# Designing a nanobody against mycobacterial LpqN

The target is the Mycobacterium lipoprotein LpqN: MPGIVTTHPEHIPPDTVACSPSLTGEGRATLASVSDPAAPRITISVPDGWTSTPGSGATALTLTGPNGMSATVTIAPTDRQPDSAFLAYTASLGGSMRRLNFLVTGVPFCGFSSELLTGALQGSSGPIEFADRIAHIWTNTKNYLVAIHLEGPAAVPGFRSAKSALMQNFAVLIP

The starting nanobody, numbered sequentially like the target: EVQLVESGGGLVQAGGSLRLSCVASGISSNLENMAWYRQPPGNERDWVATIAGDDPDYADSVKGRFTVSRDNAKNTLYLQMNSLEPEDTATYYCWDFDAQIWGQGTLVTVSS

The two are predicted to dock like this:
Amino acid sequence: MPGIVTTHPEHIPPDTVACSPSLTGEGRATLASVSDPAAPRITISVPDGWTSTPGSGATALTLTGPNGMSATVTIAPTDRQPDSAFLAYTASLGGSMRRLNFLVTGVPFCGFSSELLTGALQGSSGPIEFADRIAHIWTNTKNYLVAIHLEGPAAVPGFRSAKSALMQNFAVLIP
Amino acid sequence: EVQLVESGGGLVQAGGSLRLSCVASGISSNLENMAWYRQPPGNERDWVATIAGDDPDYADSVKGRFTVSRDNAKNTLYLQMNSLEPEDTATYYCWDFDAQIWGQGTLVTVSS
Repeated sequence: MPGIVTTHPEHIPPDTVACSPSLTGEGRATLASVSDPAAPRITISVPDGWTSTPGSGATALTLTGPNGMSATVTIAPTDRQPDSAFLAYTASLGGSMRRLNFLVTGVPFCGFSSELLTGALQGSSGPIEFADRIAHIWTNTKNYLVAIHLEGPAAVPGFRSAKSALMQNFAVLIP
Repeated sequence: EVQLVESGGGLVQAGGSLRLSCVASGISSNLENMAWYRQPPGNERDWVATIAGDDPDYADSVKGRFTVSRDNAKNTLYLQMNSLEPEDTATYYCWDFDAQIWGQGTLVTVSS
């Protein structure tokens, strides 16, 4: 399966940096974390013109952007293997809104199983474009599903660049 | 390369009708997931109608007056606009969700 790598539950030393952001990112390095001490810590590059606030529960970070765009980072434990975790995530994406387009691209991220999901949903006030980067991460005691979800009005200016900024280069630290 | 070309715009009096066409050429999608947008003078583009498969959706401002449809044999998306109002004056664009492209636009002017 594209985007799937075998998970080997090896011991990982504390504070191991499993993935580092690109130095070419122009945004603000921002930590996305949850209270669970075993969960991975995610650092994303928040673009200019966006604001961030800490989330609660499984929502590590909430982001508000220009032109009606928004994003979230979620970090939640999962007992599912990568393929079934991604299928469950994909099945719930968009709630009850009808899918106008949907594409799954399976490419591992930093040695983790990962998928990029892109598409559009029919909202009550018009189409909503979305992009999700999802990754399945082992942290010694549990597997976690990390999701970066971006959405905005379809064809909104800046969506493509926000997607790149938020999803191409984020850091993963294993506690 | 995929291209979308809109046509059928023009000057019409309030209460009149126009039918817009959006012809896809090149290696294109099957017109499965398409939309019409419009840009009034000096304003942002606004969503008008979506068609996904056989299921249309409309902005409240055009519901009941506009109908989106598609003819796959002609590789053409249509927008039938009835009971036109001066507020419908705009450049109308088609959008292909799969190819992520706009057409060039066609101007509709509705006079009172």

All structures here are models, and the effects on binding are estimates that no experiment has tested.

## CDR2 and CDR3 around target R98 and L100

The first step is D57→E/F97→M. In CDR2, D57 forms a salt bridge with target R98 and rests against Q122, while F97 in CDR3 covers target L100, A120 and P127. The pair is predicted to weaken binding, so the starting design remains the template. E57 keeps only Q122, and the salt bridge passes to binder D55. M97 makes a backbone hydrogen bond to target N101 but loses A120, and binder N33 loses its packing against L100. Looser packing may be the cost, though either replacement could be responsible.

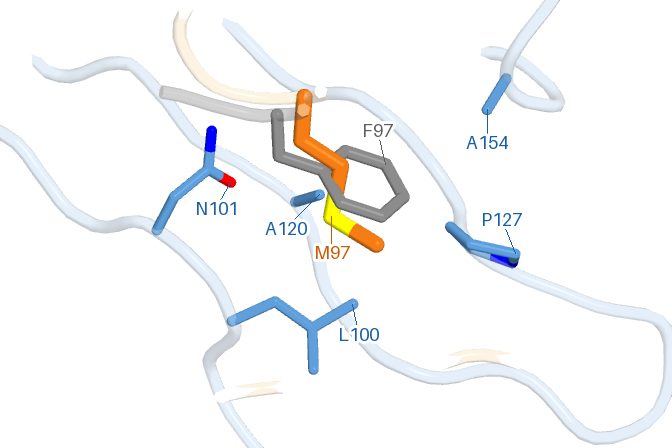
F97→M among target L100, N101, A120, P127 and A154, with the old side chain gray, the new one orange and the target blue. In every panel, a dashed line is a polar contact in that particular model; the text counts only contacts that most of the models share.

Next comes A52→V/D55→N, at CDR2 residues that both graze target R98, with A52 also brushing L100. This variant is predicted to bind much worse and is dropped. It has no reliable modeled pose, so crowding by valine and the loss of a charge near R98 are only possible explanations.

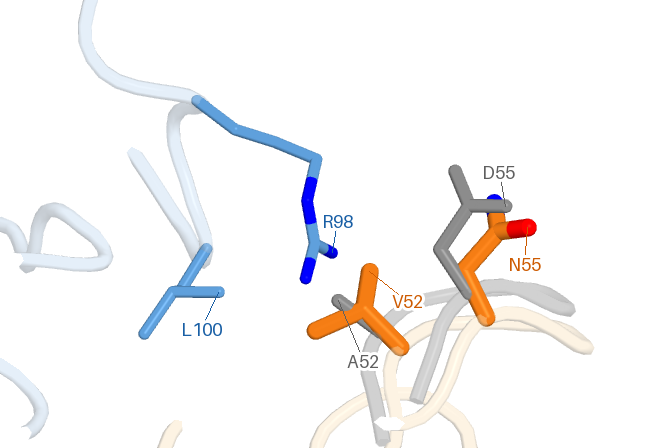
A52→V/D55→N beside target R98 and L100.

D55→Y/F97→V changes the same light contact with target R98, along with the ring over L100, A120 and P127. A large loss of binding is predicted, and the template stays. The model cannot place this nanobody with confidence. Valine may be too short for the ring's site, or tyrosine too bulky at 55.

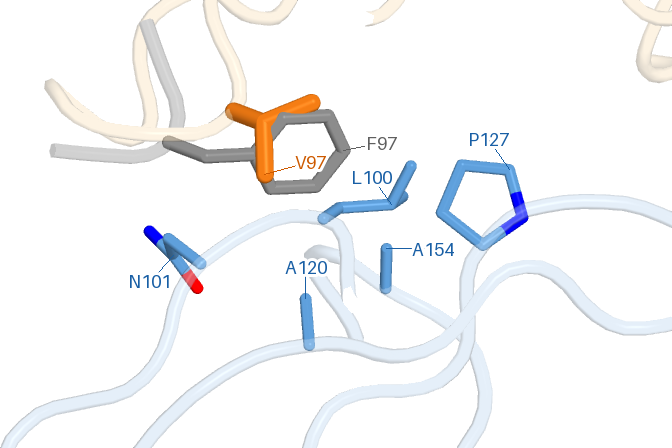
F97→V with target L100, N101, A120, P127 and A154.

D55→S then alters that marginal contact with target R98 on its own. Predicted binding is essentially unchanged, and the serine is not adopted. It lies against R98, and the result suggests that this template does not need a charge at 55.

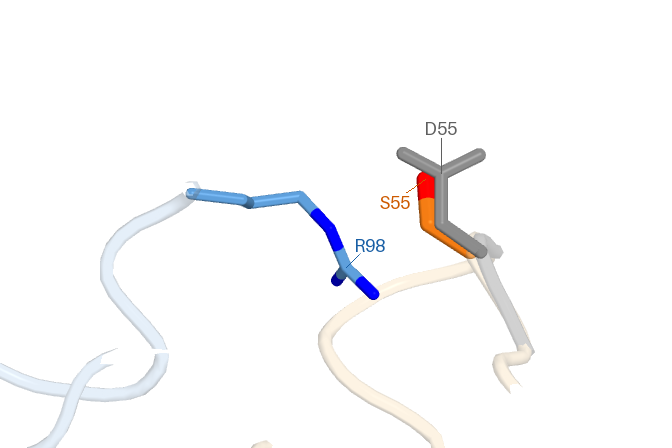
D55→S next to target R98.

## The edge of the site at target E129 and R160

In S28→G/Q100→Y, the CDR1 serine has no lasting contact with the target, and the CDR3 glutamine only skims target E129 and R160. The variant is predicted to bind better and becomes the template. G28 still makes no steady contact, but Y100 hydrogen-bonds to E129 and lies against both E129 and R160. Tyrosine plausibly suits this charged spot because it combines a polar hydroxyl with a flat face for long side chains to rest on. Binder N33 and A52 also gain contacts with target N101 and L100, respectively.

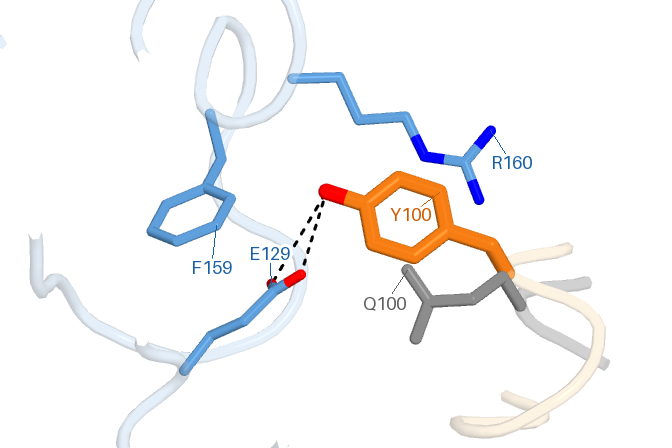
Q100→Y beside target E129, F159 and R160.

The following step, Y100→Q, takes the ring away from target E129 and R160 while leaving G28 in place. It is predicted to weaken binding, so Y100 stays. Glutamine again hardly reaches either residue, which supports crediting the tyrosine for the previous gain.

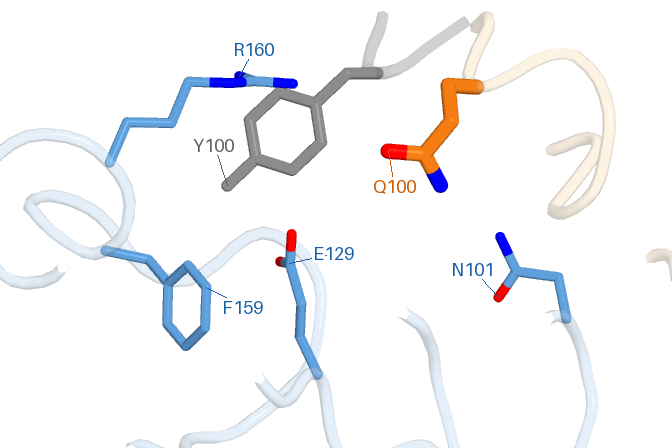
Y100→Q with target N101, E129, F159 and R160.

## Between target R98 and Q122

P56→T/D57→F replaces a CDR2 proline that just brushes target R98 and the aspartate that pairs with R98 and touches Q122. Together they are predicted to strengthen binding, and both enter the template. T56 has no steady target contact, while F57 lies against R98 and Q122. Binder T50 adds packing with Q122, and the A52 backbone hydrogen-bonds to R98. The recently gained N33 and A52 contacts fade, as does a hydrogen bond from binder D98 to target N101. An aromatic face against arginine may more than repay the lost salt bridge, but removing proline could also help by letting the loop adjust.

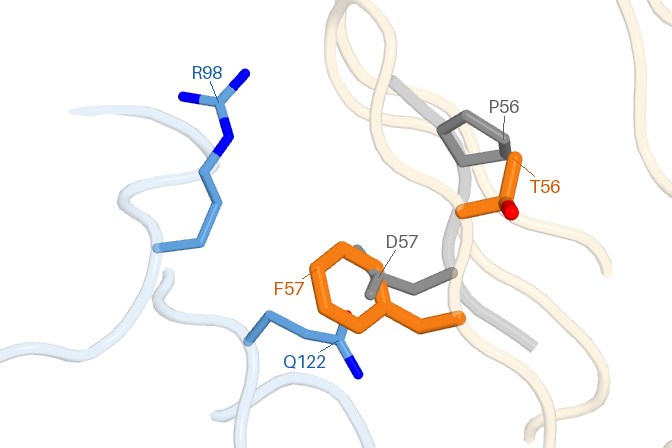
P56→T/D57→F near target R98 and Q122.

With T50→N/D98→Y, the step changes a CDR2 threonine that touches target L100 and hydrogen-bonds to Q122, plus a CDR3 aspartate at the fringe of target L100 and N101. The prediction is for far weaker binding, and neither is kept. No dependable pose emerges. Asparagine may fail to reproduce threonine's compact fit, although the added tyrosine could equally be at fault.

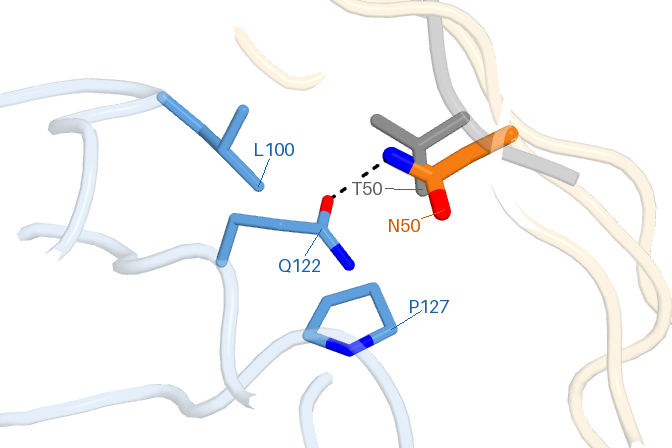
T50→N with target L100, Q122 and P127.

A52→I/Y100→D involves the alanine that now touches and hydrogen-bonds to target R98, and the tyrosine on E129 and R160. This design is predicted to bind much worse and is set aside. Its pose is uncertain, but both replacements are suspect: isoleucine adds branched bulk, and aspartate swaps a useful ring for a negative charge near E129.

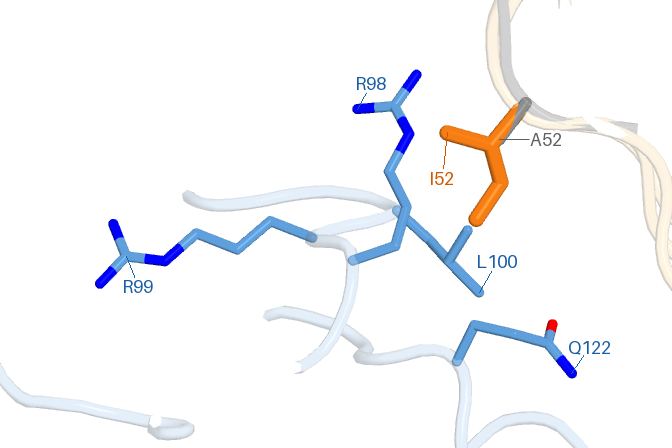
A52→I, overlaid on the earlier design's pose, with target R98, R99, L100 and Q122.

## CDR3 and CDR1 at target L100 and N101

F97→L acts on the ring covering target L100, A120 and P127, whose backbone in this template also hydrogen-bonds to N101. The variant is predicted to bind about as well, and the template keeps F97. Leucine gives up A120 but retains the other contacts, and binder D98 regains its hydrogen bond to N101. A sizable hydrophobic side chain seems sufficient here, even without aromaticity.

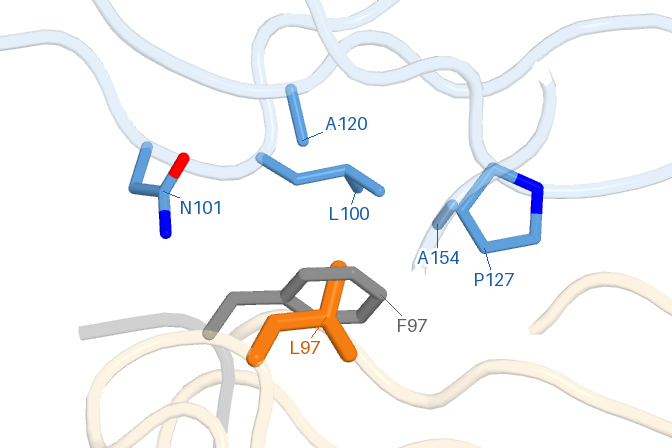
F97→L among target L100, N101, A120, P127 and A154.

In CDR1, N33→W replaces an asparagine that touches target L100 and hydrogen-bonds to its backbone. The replacement is predicted to strengthen binding and is carried into the template. Tryptophan gives up the hydrogen bond but spreads across both L100 and N101. Burying more of this loop under a broad ring is probably worth more than the single polar contact.

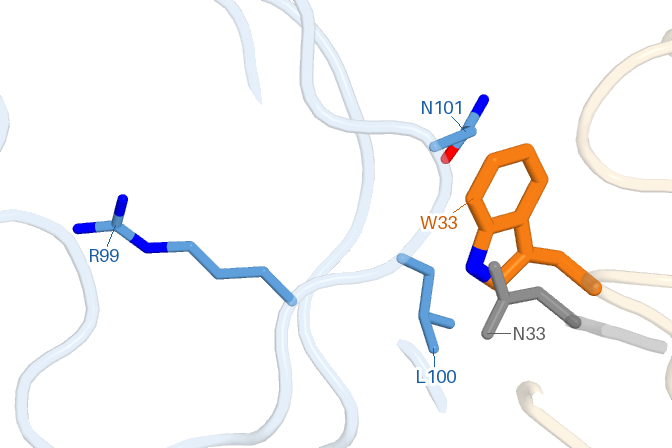
N33→W beside target R99, L100 and N101.

## CDR2 along the target's R98–N101 loop

A52→Q/G53→R enlarges two small binder residues: A52, with its backbone hydrogen bond to target R98, and G53, which only grazes R98. The pair is predicted to weaken binding greatly and is discarded. Q52 lies against target N101 instead, and R53 finds no steady partner. The nanobody appears to shift: T50 loses target Q122 and F97 loses L100, while W33 reaches G119 and A120, and binder Y37 meets A155.

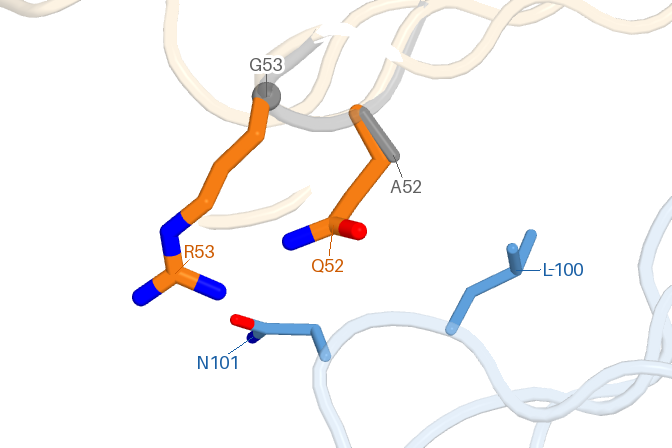
A52→Q/G53→R near target L100 and N101, with the old binder overlaid on the new pose.

A52→Q alone changes the residue bonded to target R98 and leaves G53 intact. It too is predicted to bind worse than the template, though less severely, and is not retained. Glutamine makes only glancing contact with target L100 and N101, and the same T50 and F97 contacts disappear. A larger residue at 52 thus seems enough to displace the binder, with R53 adding to the penalty.

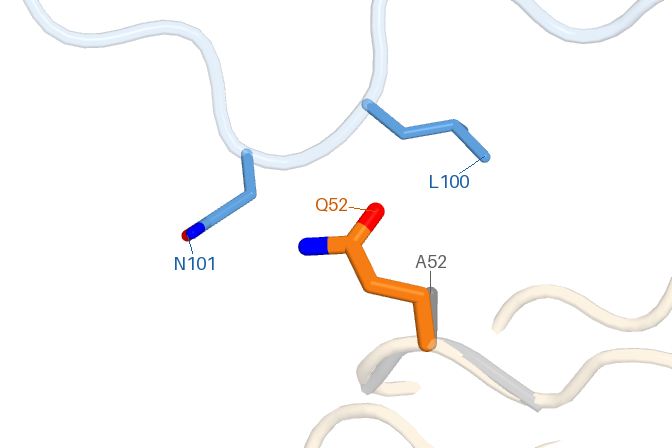
A52→Q near target L100 and N101, with the old binder overlaid on the new pose.

The step F57→L exchanges the ring lying against target R98 and Q122 for an aliphatic side chain. Much weaker binding is predicted, so F57 remains. Leucine touches target L100 and Q122 but not R98, while binder W33 slips off L100 and T50 off Q122. Hydrophobicity alone appears inadequate here, perhaps because a flat ring engages the arginine and holds CDR2 in register.

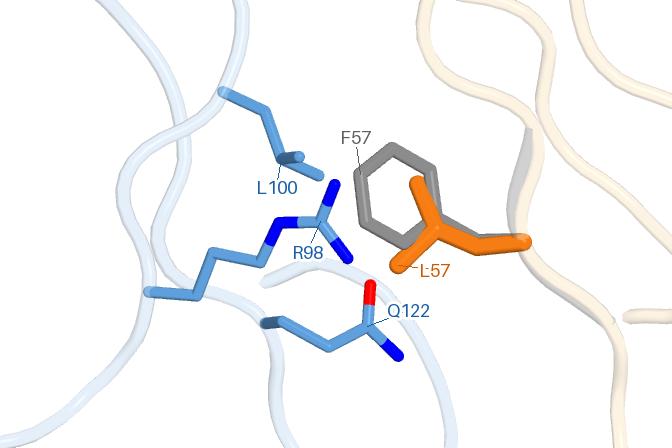
F57→L with target R98, L100 and Q122, the old binder overlaid on the new pose.

## The patch at target L100, A120 and P127

F97→R puts a charge in place of the ring that covers target L100, A120 and P127 and bonds to N101 through its backbone. It is predicted to bind far worse, leaving the template unchanged. The modeled placement is unreliable, but burying a charge against these nonpolar residues would probably be costly.

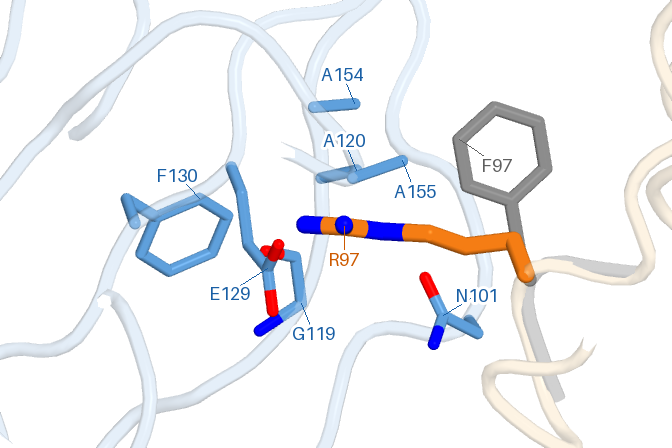
F97→R, overlaid on the earlier design's pose, with target N101, G119, A120, E129, F130, A154 and A155.

A52→E/F97→N changes that same ring together with the alanine bonded to target R98. The combination is predicted to weaken binding and is not taken up. E52 touches target L100 and N101 and hydrogen-bonds to the N101 backbone, while N97 leaves the hydrophobic patch and makes a backbone hydrogen bond to R160. Binder T50 again loses Q122. The new polar contacts apparently do not make up for what is lost, although the two replacements cannot be separated.

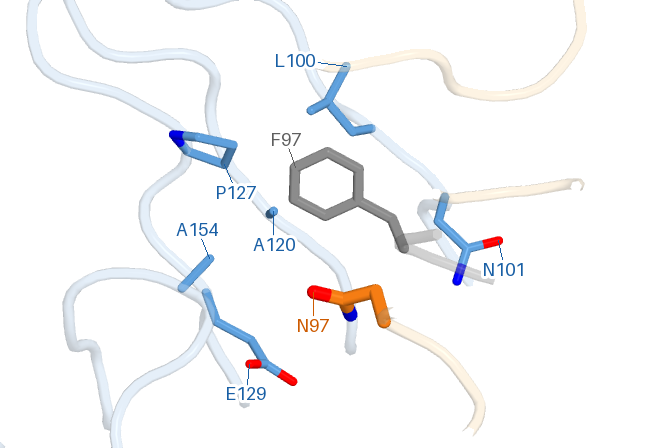
F97→N with target L100, N101, A120, P127, E129 and A154.

## What LpqN wants from a binder

The best design carries S28→G/N33→W/P56→T/D57→F/Q100→Y. It has a confidently modeled interface and is predicted to bind much better than the start.

Its sequence is: EVQLVESGGGLVQAGGSLRLSCVASGIGSNLEWMAWYRQPPGNERDWVATIAGDDTFYADSVKGRFTVSRDNAKNTLYLQMNSLEPEDTATYYCWDFDAYIWGQGTLVTVSS

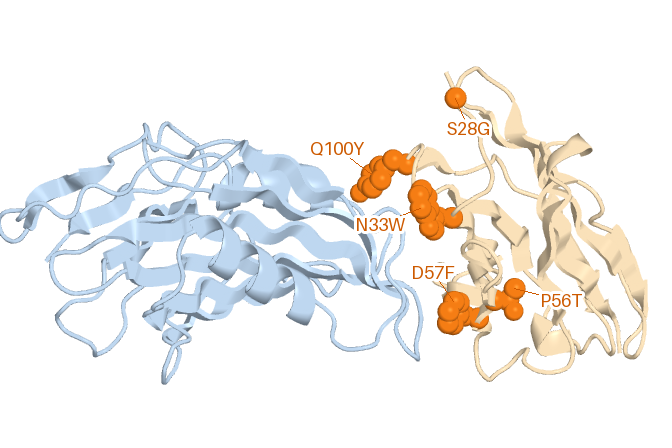
The final complex, with the target pale blue, the binder pale orange and the side chains that differ from the start as orange spheres.

The predictions favor broad aromatic side chains at three binder positions: W33 over target L100 and N101, F57 against R98 and Q122, and Y100 against E129 and R160, with a hydrogen bond to E129. Position 97 needs a substantial hydrophobic residue for target L100 and P127, and phenylalanine and leucine do about equally well.

A small residue is favored at binder position 52, where alanine's backbone bonds to target R98. T50, which bonds to Q122, is best left alone, though it was never replaced singly. D55 forms a salt bridge with R98 in the final model, but serine was tolerated in the starting design. Binder W47 against target Q122 and S125–P127, and W95 and W102 against A155, complete the interface and were never varied.

The predictions argue against added bulk at 52 and 53, leucine at 57, and charged or small polar residues at 97. They also discourage replacements that make new contacts while pulling the binder away from target R98, L100 and Q122.